# Mutations in a nanobody modelled against a Sneathiella Hpt domain-containing protein

The target is an Hpt domain-containing protein from Sneathiella, possibly one domain of it: MSENDHVPLGDIAFLDHIATNASPAAARALLESVPGAIFEELEKISNALVAKDSVALKSACHSLRGACYSIQATRLAETARQMEEIATDLTLAQDYLDYLQNVGAETVDWWTEFLDGGRYLEASEP

The starting binder is a nanobody (VHH), numbered sequentially along its chain: DVQLVESGGGSVQAGGSLRLSCAASGKNLNYWAMGWFRQAPGKEREGVAAGRAYGSKTYYADSVKGRFTVSLDNAENTVYLQMNSLKPEDTALYYCAADRKGTYRRLRVSSYDYWGQGTQVTVSS

Structure prediction before any mutation:
């Protein structure tokens, strides 16, 4: 069961605020950096579970949670918080990993839809 | 380092089905975008389908929507292309490709860093 499906993936108003209050170049740079950053943090969480390192797991979950709240990626932030709470139970954390990874990918998908439809996207895609 | 090996190509009559597989070796591709591309003789390589192991977003070329389905299996480190209702126009060399950034930017050839050798699909009328 998806525990956080009713929590939003992100906040359009927040993204619009960035778009109207930063230069186009600064807004684009910030917004385009988010997908990679999310996946980097998810990889740290996965690696901590492979290493059976509860301390590293808790730290990586805490970091992801904070980063996601700062950009209003609330569903992923809540999912990271829930994993942080169970980080000392590696079996339970392992069982929760797939859900966290799917919420992360859905957040990135939601985010890139905004980028693709926003005024910040250029033909400069790699 | 990372190698992509396609399989499952072959000859089939129009209206038939084929399932292509692309096995990845060397690295776990959980967060990478995986895409299928094709190239008919004398034509430019074009995007067919792309997806990621996690997340719900998939992309398809208009010419294959409703007929082709891309799917990914993290446990097998493999991406699949199910091709149904095949047409002679689908005849091409099909390539598997991977984008390390994982943010797949539609079906652009330039977005993909790693490529397989290709598997031939031939559809006869």
């Amino acid at each position: 069961m998806s525990e956080n499906d009713h929590v939003p993936l992100g906040d359009i108003a927040f993204l619009d605020h960035i778009a109207t209050n930063a230069s186009p170049a600064a807004a684009r740079a910030l917004l385009e950096s988010v997908p990679g950053a999310i996946f980097e943090e998810l990889e740290k969480i996965s690696n901590a579970l492979v290493a059976k390192d509860s301390v590293a797991l808790k730290s990586a979950c805490h970091s992801l949670r904070g980063a996601c709240y700062s950009i209003q990626a609330t569903r992923l932030a809540e999912t990271a918080r829930q994993m942080e709470e169970i980080a000392t139970d590696l079996t339970l954390a392992q069982d929760y990993l797939d859900y966290l990874q799917n919420v992360g990918a859905e957040t990135v998908d939601w985010w890139t839809e905004f980028l693709d439809g926003g005024r910040y996207l250029e033909a400069s895609e790699p | 380092d990372v190698q992509l090996v396609e399989s499952g190509g072959g000859s089939v009559q129009a209206g038939g089905s084929l399932r292509l597989s692309c096995a990845a070796s060397g690295k776990n591709l959980n967060y990478w975008a995986m895409g299928w591309f094709r190239q008919a003789p004398g034509k430019e390589r074009e995007g067919v389908a792309a997806g990621r192991a996690y997340g719900s977003k998939t992309y398809y070329a208009d010419s294959v929507k409703g007929r082709f389905t891309v799917s990914l299996d993290n446990a097998e480190n493999t991406v699949y292309l199910q091709m149904n209702s095949l047409k002679p126009e689908d005849t091409a060399l099909y390539y598997c490709a991977a984008d390390r950034k994982g943010t797949y930017r539609r079906l652009r050839v330039s977005s993909y860093d790693y490529w397989g050798q290709g598997t031939q699909v031939t559809v006869s009328s």

All structures and binding effects described here are computational predictions, which only experiment could confirm.

(1) The first mutant combines R52K and Y54T in CDR2 with S110F in CDR3, and it underperforms the starting design in silico. Position 52 keeps its positive charge, while an aromatic ring is removed at 54 and another is added at 110. Neither nanobody can be placed on the target with confidence, so no contacts explain the decline.

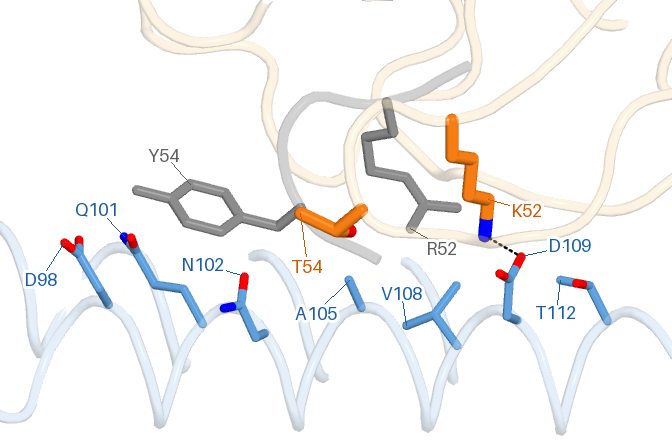
Close-up of R52K and Y54T with target Asp98, Gln101 and Asp109, with old side chains in gray, new ones in orange and target residues in blue, as in the other close-ups. These views use one predicted model apiece and draw its polar contacts as dashes; the text counts only contacts that most of the models share.

(2) Together, N30R in CDR1, Y54F in CDR2 and G102Y in CDR3 are expected to hurt binding. They add a charge, remove a hydroxyl and replace a flexible glycine with a large ring. The binding mode stays uncertain, and the three effects cannot be separated.

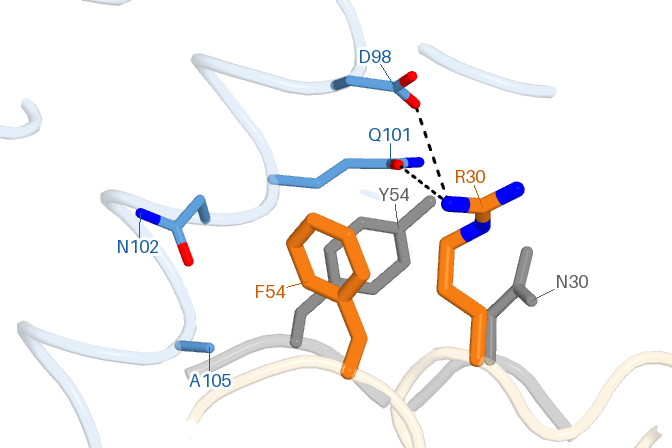
Close-up of Y54F and N30R with target Asp98, Gln101, Asn102 and Ala105.

(3) With Y54S and S56Y in CDR2 and R106K in CDR3, the nanobody underperforms the starting design in silico. In effect, a tyrosine moves two places along CDR2 and one basic side chain replaces another. Again there is no reliable placement from which to read a cause.

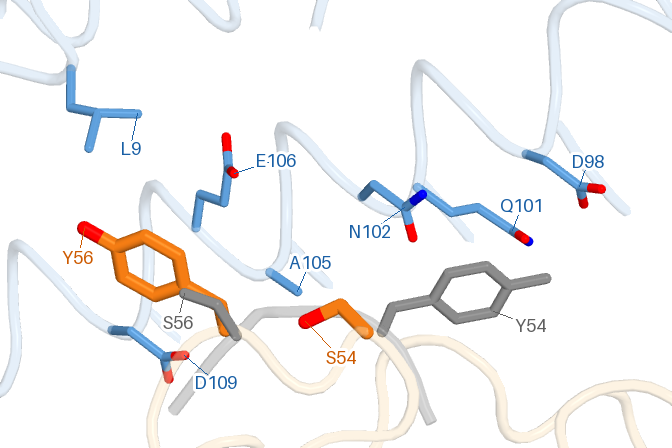
Close-up of Y54S and S56Y with target Asp98, Asn102, Glu106 and Asp109.

(4) The single CDR3 mutation Y104E leaves predicted binding about the same. The original tyrosine has no dependable position on the target, and the glutamate forms no consistent contact with it, so the new negative charge has no evident partner. The starting design remains the running best.

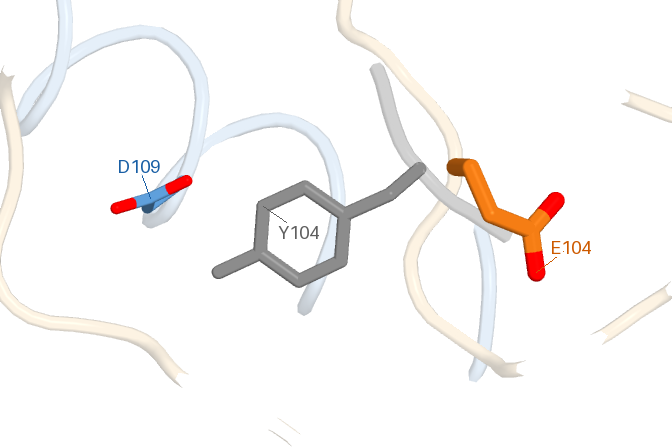
Close-up of Y104E with target Asp109.

(5) R52E, alone in CDR2, is expected to hurt. Reversing the charge could be unfavorable against a target rich in acidic residues, but with neither binding mode resolved, this is only a conjecture.

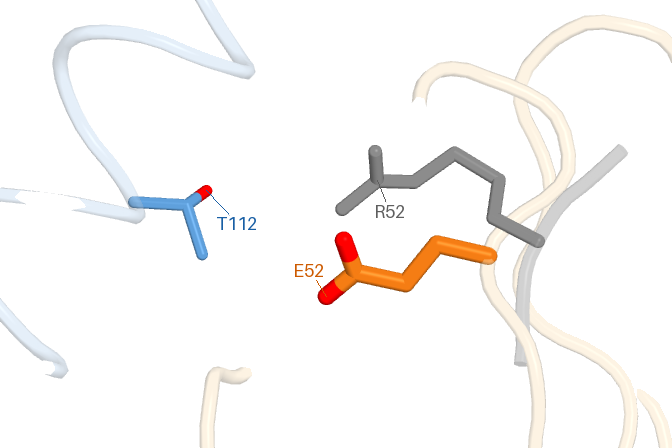
Close-up of R52E with target Thr112, the old binder laid onto the new pose.

(6) A mutant carrying R52L and Y59T, both in CDR2, also underperforms in silico. It exchanges a charged side chain for a hydrophobic one and a ring for a small polar group. Its placement is too uncertain to explain the result, though all three mutants that replace binder Arg52 have fared worse than the start.

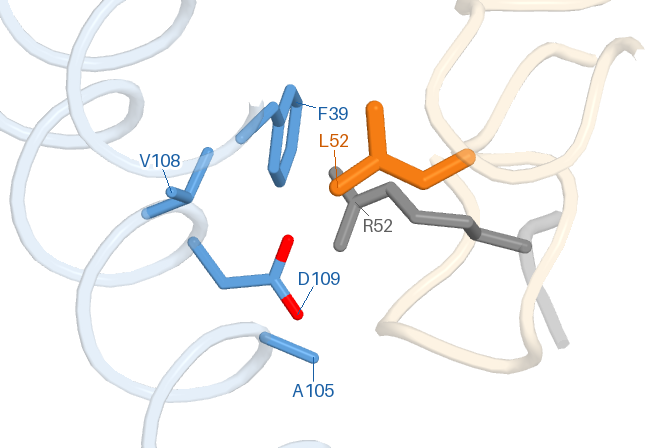
Close-up of R52L with target Phe39, Ala105, Val108 and Asp109.

(7) Y31F in CDR1 and Y54K in CDR2 give a mutant that outperforms the starting design in silico. A defined interface now appears. Binder Phe31 rests against target Phe39, Leu42 and Gln101, a largely nonpolar patch suited to a ring without a hydroxyl. Binder Lys54 forms a salt bridge with target Asp98 and lies along Gln101, using both its charged tip and its hydrocarbon stem. Either mutation or both could account for the gain, and both are carried forward in the new running best.

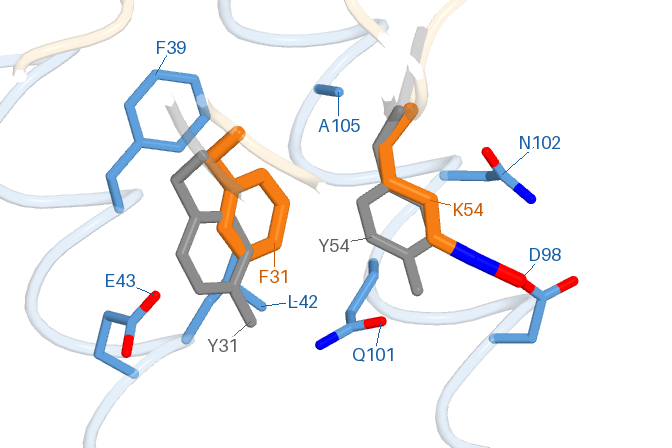
Close-up of Y31F and Y54K with target Phe39, Leu42, Asp98 and Gln101.

(8) Adding K57H in CDR2 and R106P in CDR3 is expected to hurt badly. In the running best, binder Lys57 lies against target Asp109 and Glu113 and forms a salt bridge with the latter, while binder Arg106 has no regular partner. The mutant loses its defined placement. Histidine is shorter than lysine and usually neutral, and proline restricts the backbone, so either could contribute in this background.

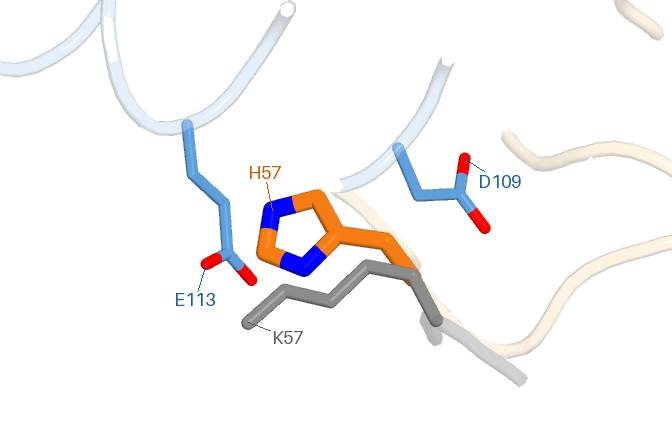
Close-up of K57H with target Asp109 and Glu113.

(9) The reversions F31Y and K54Y, joined by K101S in CDR3, underperform the running best in silico. Binder Tyr31 keeps the phenylalanine's contacts, also reaches target Glu43 and hydrogen-bonds to Gln101. Binder Ser101 makes a backbone-to-backbone hydrogen bond with target Gly36, whereas the lysine only grazed Phe39. Binder Tyr54 still touches target Gln101, but the salt bridge to Asp98 is gone. That loss plausibly outweighs the new hydrogen bonds, although this mutant does not isolate it.

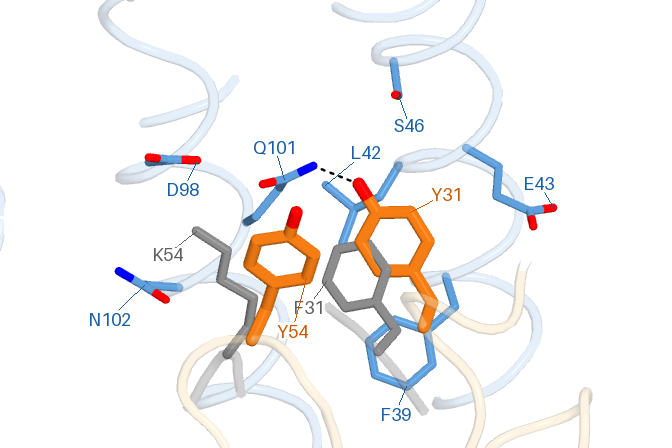
Close-up of F31Y and K54Y with target Phe39, Leu42, Glu43, Asp98 and Gln101.

(10) R52P and G55S in CDR2, with R105Y in CDR3, underperform by a wide margin in silico. All three replace interface residues. Binder Arg52 leans on target Phe39 and forms a salt bridge with Asp109, the backbone of binder Gly55 hydrogen-bonds to target Asn102, and binder Arg105 pairs with target Glu32. The mutant has no trustworthy binding mode, perhaps because it removes two positive charges while constraining the CDR2 backbone.

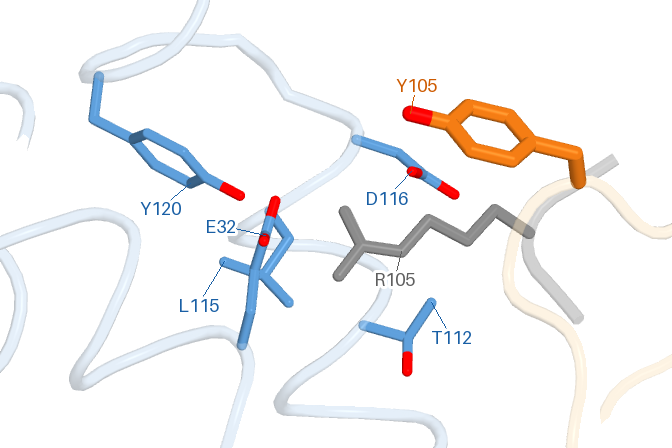
Close-up of R105Y with target Glu32, Leu115 and Asp116, the mutant laid onto the earlier design's pose.

(11) A53Y and G55L in CDR2, plus G102L in CDR3, are expected to hurt severely. In the running best, binder Ala53 brushes target Asn102, binder Gly55 hydrogen-bonds to that same residue, and binder Gly102 lightly touches target Phe39. With all three enlarged, the nanobody can no longer be placed reliably. Crowding or altered loop shapes would explain this, but no single mutation can be blamed.

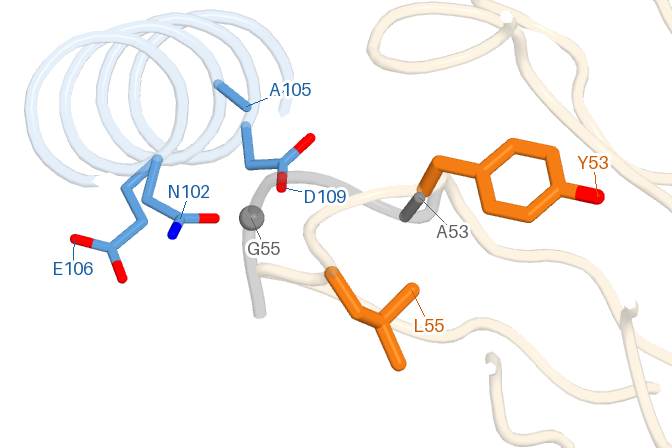
Close-up of G55L and A53Y with target Asn102, Ala105, Glu106 and Asp109, the mutant laid onto the earlier design's pose.

(12) The CDR2 pair G55K and Y59F underperforms in silico. Binder Tyr59 has no persistent target contact in the running best, whereas binder Gly55 supplies the backbone hydrogen bond to target Asn102. The mutant's placement is uncertain. Serine, leucine and lysine at 55 have now each accompanied a decline, suggesting that the loop needs glycine's small size or backbone freedom, though none was tested alone.

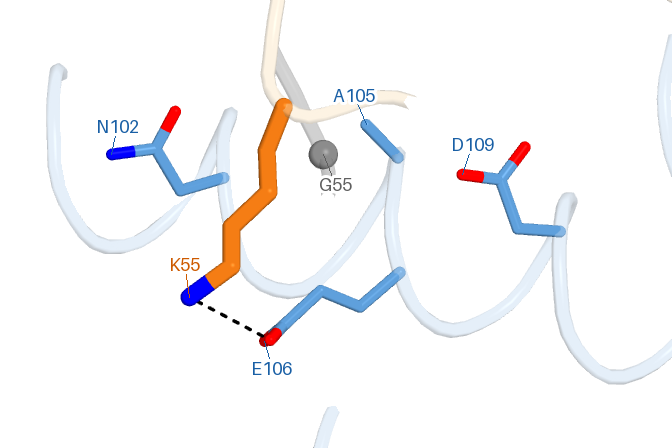
Close-up of G55K with target Asn102, Glu106 and Asp109.

(13) A33L in CDR1 is expected to help binding. Neither the alanine nor the leucine makes steady contact with the target, yet the nanobody shifts its position. Binder Ser56 gains a hydrogen bond to target Glu106, and binder Tyr104 settles against target Glu32 and Leu115. The effect appears indirect, possibly because the larger side chain changes how neighboring loops are supported. This mutant becomes the running best.

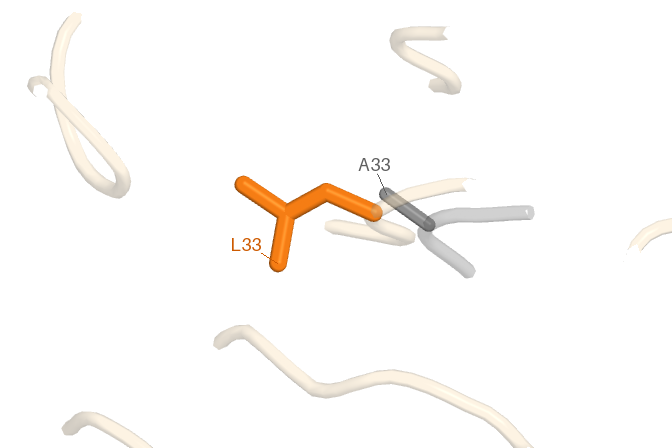
Close-up of A33L, with no target residue near enough to be drawn.

(14) K57H in CDR2, with Y104R and R106P in CDR3, outperforms the running best in silico. Binder His57 replaces the lysine's salt bridge to target Glu113 with a hydrogen bond and lies against both Asp109 and Glu113. CDR3 gives up a good deal. Binder Tyr104 had hydrogen-bonded to target Arg28 and Glu32 and nestled against Glu32, Thr112, Leu115 and Asp116, whereas the new arginine has no stable partner. Binder Pro106 only skims target Thr112 and Asp116, where Arg106 had made a hydrogen bond and a salt bridge, respectively.

As the nanobody shifts, its Phe31 reaches target Ala105, its Arg52 fits against target Asp109, and its Tyr59 moves a hydrogen bond from target Glu113 to Asp109. A closer fit of CDR1 and CDR2 may offset the CDR3 losses. K57H and R106P fared very poorly in mutant 8, so their effect seems to depend on Leu33, Arg104 or both. All three mutations are carried forward.

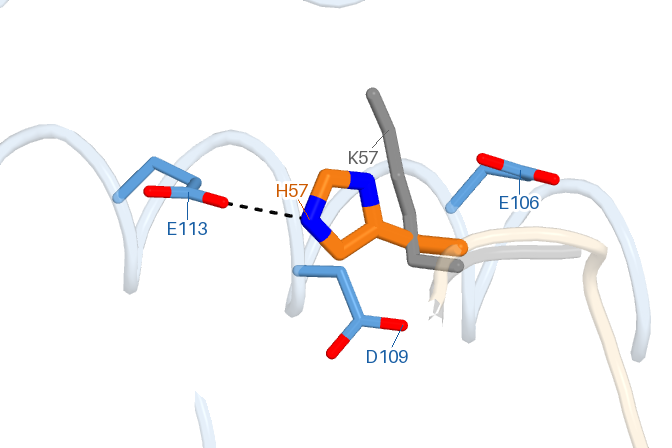
Close-up of K57H with target Glu106, Asp109 and Glu113.

(15) The lone CDR3 mutation T103A is expected to hurt greatly. Binder Thr103 sits against target Pro35 and Phe39, while the alanine leaves this patch and only grazes target Thr112. Elsewhere, binder Phe31, Arg52 and His57 lose close contact with target Ala105, Asp109 and Glu113, respectively. New salt bridges, from binder Arg100 to target Glu43 and from binder Arg104 to target Glu32, do not compensate. The threonine's fit appears to steady the wider interface.

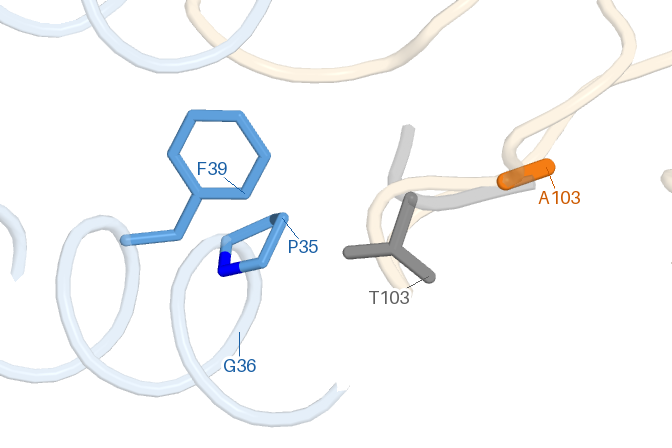
Close-up of T103A with target Pro35, Gly36 and Phe39.

(16) With K54D in CDR2, the mutant underperforms sharply in silico. Binder Lys54 forms a salt bridge with target Asp98 and both hydrogen-bonds to and lies along Gln101. Aspartate is much shorter and would bring a negative charge toward Asp98, and the model no longer finds a convincing placement. This isolated mutation supports the inference from mutants 7 and 9 that a long, positive side chain suits the position.

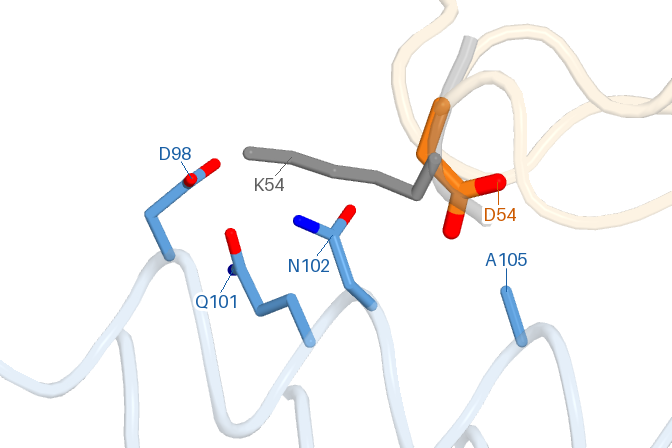
Close-up of K54D with target Asp98, Gln101, Asn102 and Ala105, the mutant laid onto the earlier design's pose.

(17) T103S in CDR3 is expected to hurt heavily. Serine keeps the hydroxyl and lacks only threonine's methyl group, yet it too leaves target Pro35 and Phe39 and merely brushes Thr112. The nanobody shifts, with its Phe31 losing target Ala105 and its Arg52 and Tyr59 no longer snug against target Asp109. Binder Arg100 gains a salt bridge to target Glu43, and binder Arg104 touches target Thr112 and hydrogen-bonds to the Leu115 backbone, without rescuing the design. Taken with T103A, this suggests that the patch needs threonine's branched, partly nonpolar shape, for which a hydroxyl alone is no substitute.

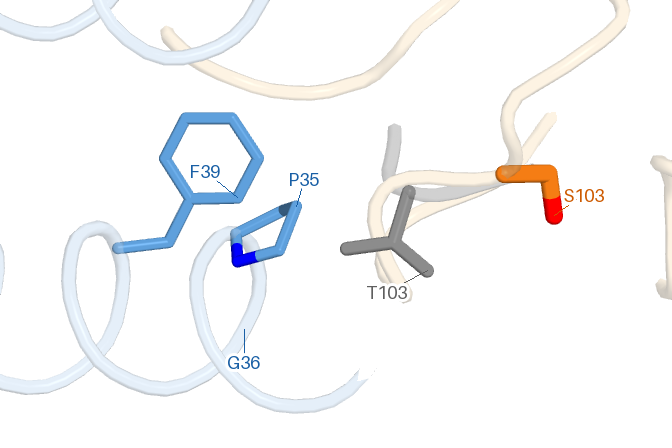
Close-up of T103S with target Pro35, Gly36 and Phe39.

The best design overall is mutant 14, which carries Y31F, A33L, Y54K, K57H, Y104R and R106P. It far outperforms the starting design in silico, although its interface is predicted with only moderate confidence.

Its sequence is: DVQLVESGGGSVQAGGSLRLSCAASGKNLNFWLMGWFRQAPGKEREGVAAGRAKGSHTYYADSVKGRFTVSLDNAENTVYLQMNSLKPEDTALYYCAADRKGTRRPLRVSSYDYWGQGTQVTVSS

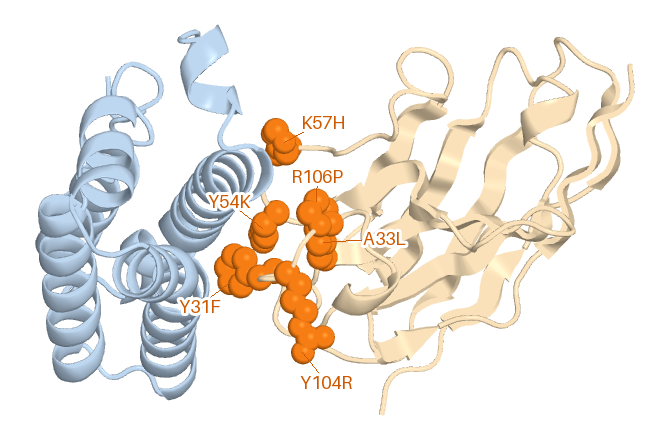
The whole final complex, with the target in pale blue, the binder in pale orange and the side chains that differ from the start as orange spheres.

The predictions favor a binder that covers a nonpolar patch on the target's helices and complements the acidic residues beside it. On the patch, they favor an aromatic ring at binder position 31, where phenylalanine meets target Phe39, Leu42, Gln101 and Ala105, and threonine at 103, against target Pro35 and Phe39. For the acidic residues, they favor long, positive side chains: binder Lys54 for target Asp98, binder Arg52 for target Asp109 and, less directly tested, binder Arg105 for target Asp116. The rest of CDR2 supplies hydrogen bonds, from binder Gly55, Ser56, His57 and Tyr59 to target Asn102, Glu106, Glu113 and Asp109, respectively. Leucine at binder position 33 is preferred to alanine, apparently for an indirect effect on the fit.

The predictions argue against acidic residues at binder positions 52 and 54, against trimming Thr103 and, more tentatively, against adding a side chain at Gly55. They also caution against judging a mutant by its new contacts, since extra CDR3 salt bridges do not make up for a disturbed fit on the nonpolar patch and along CDR2.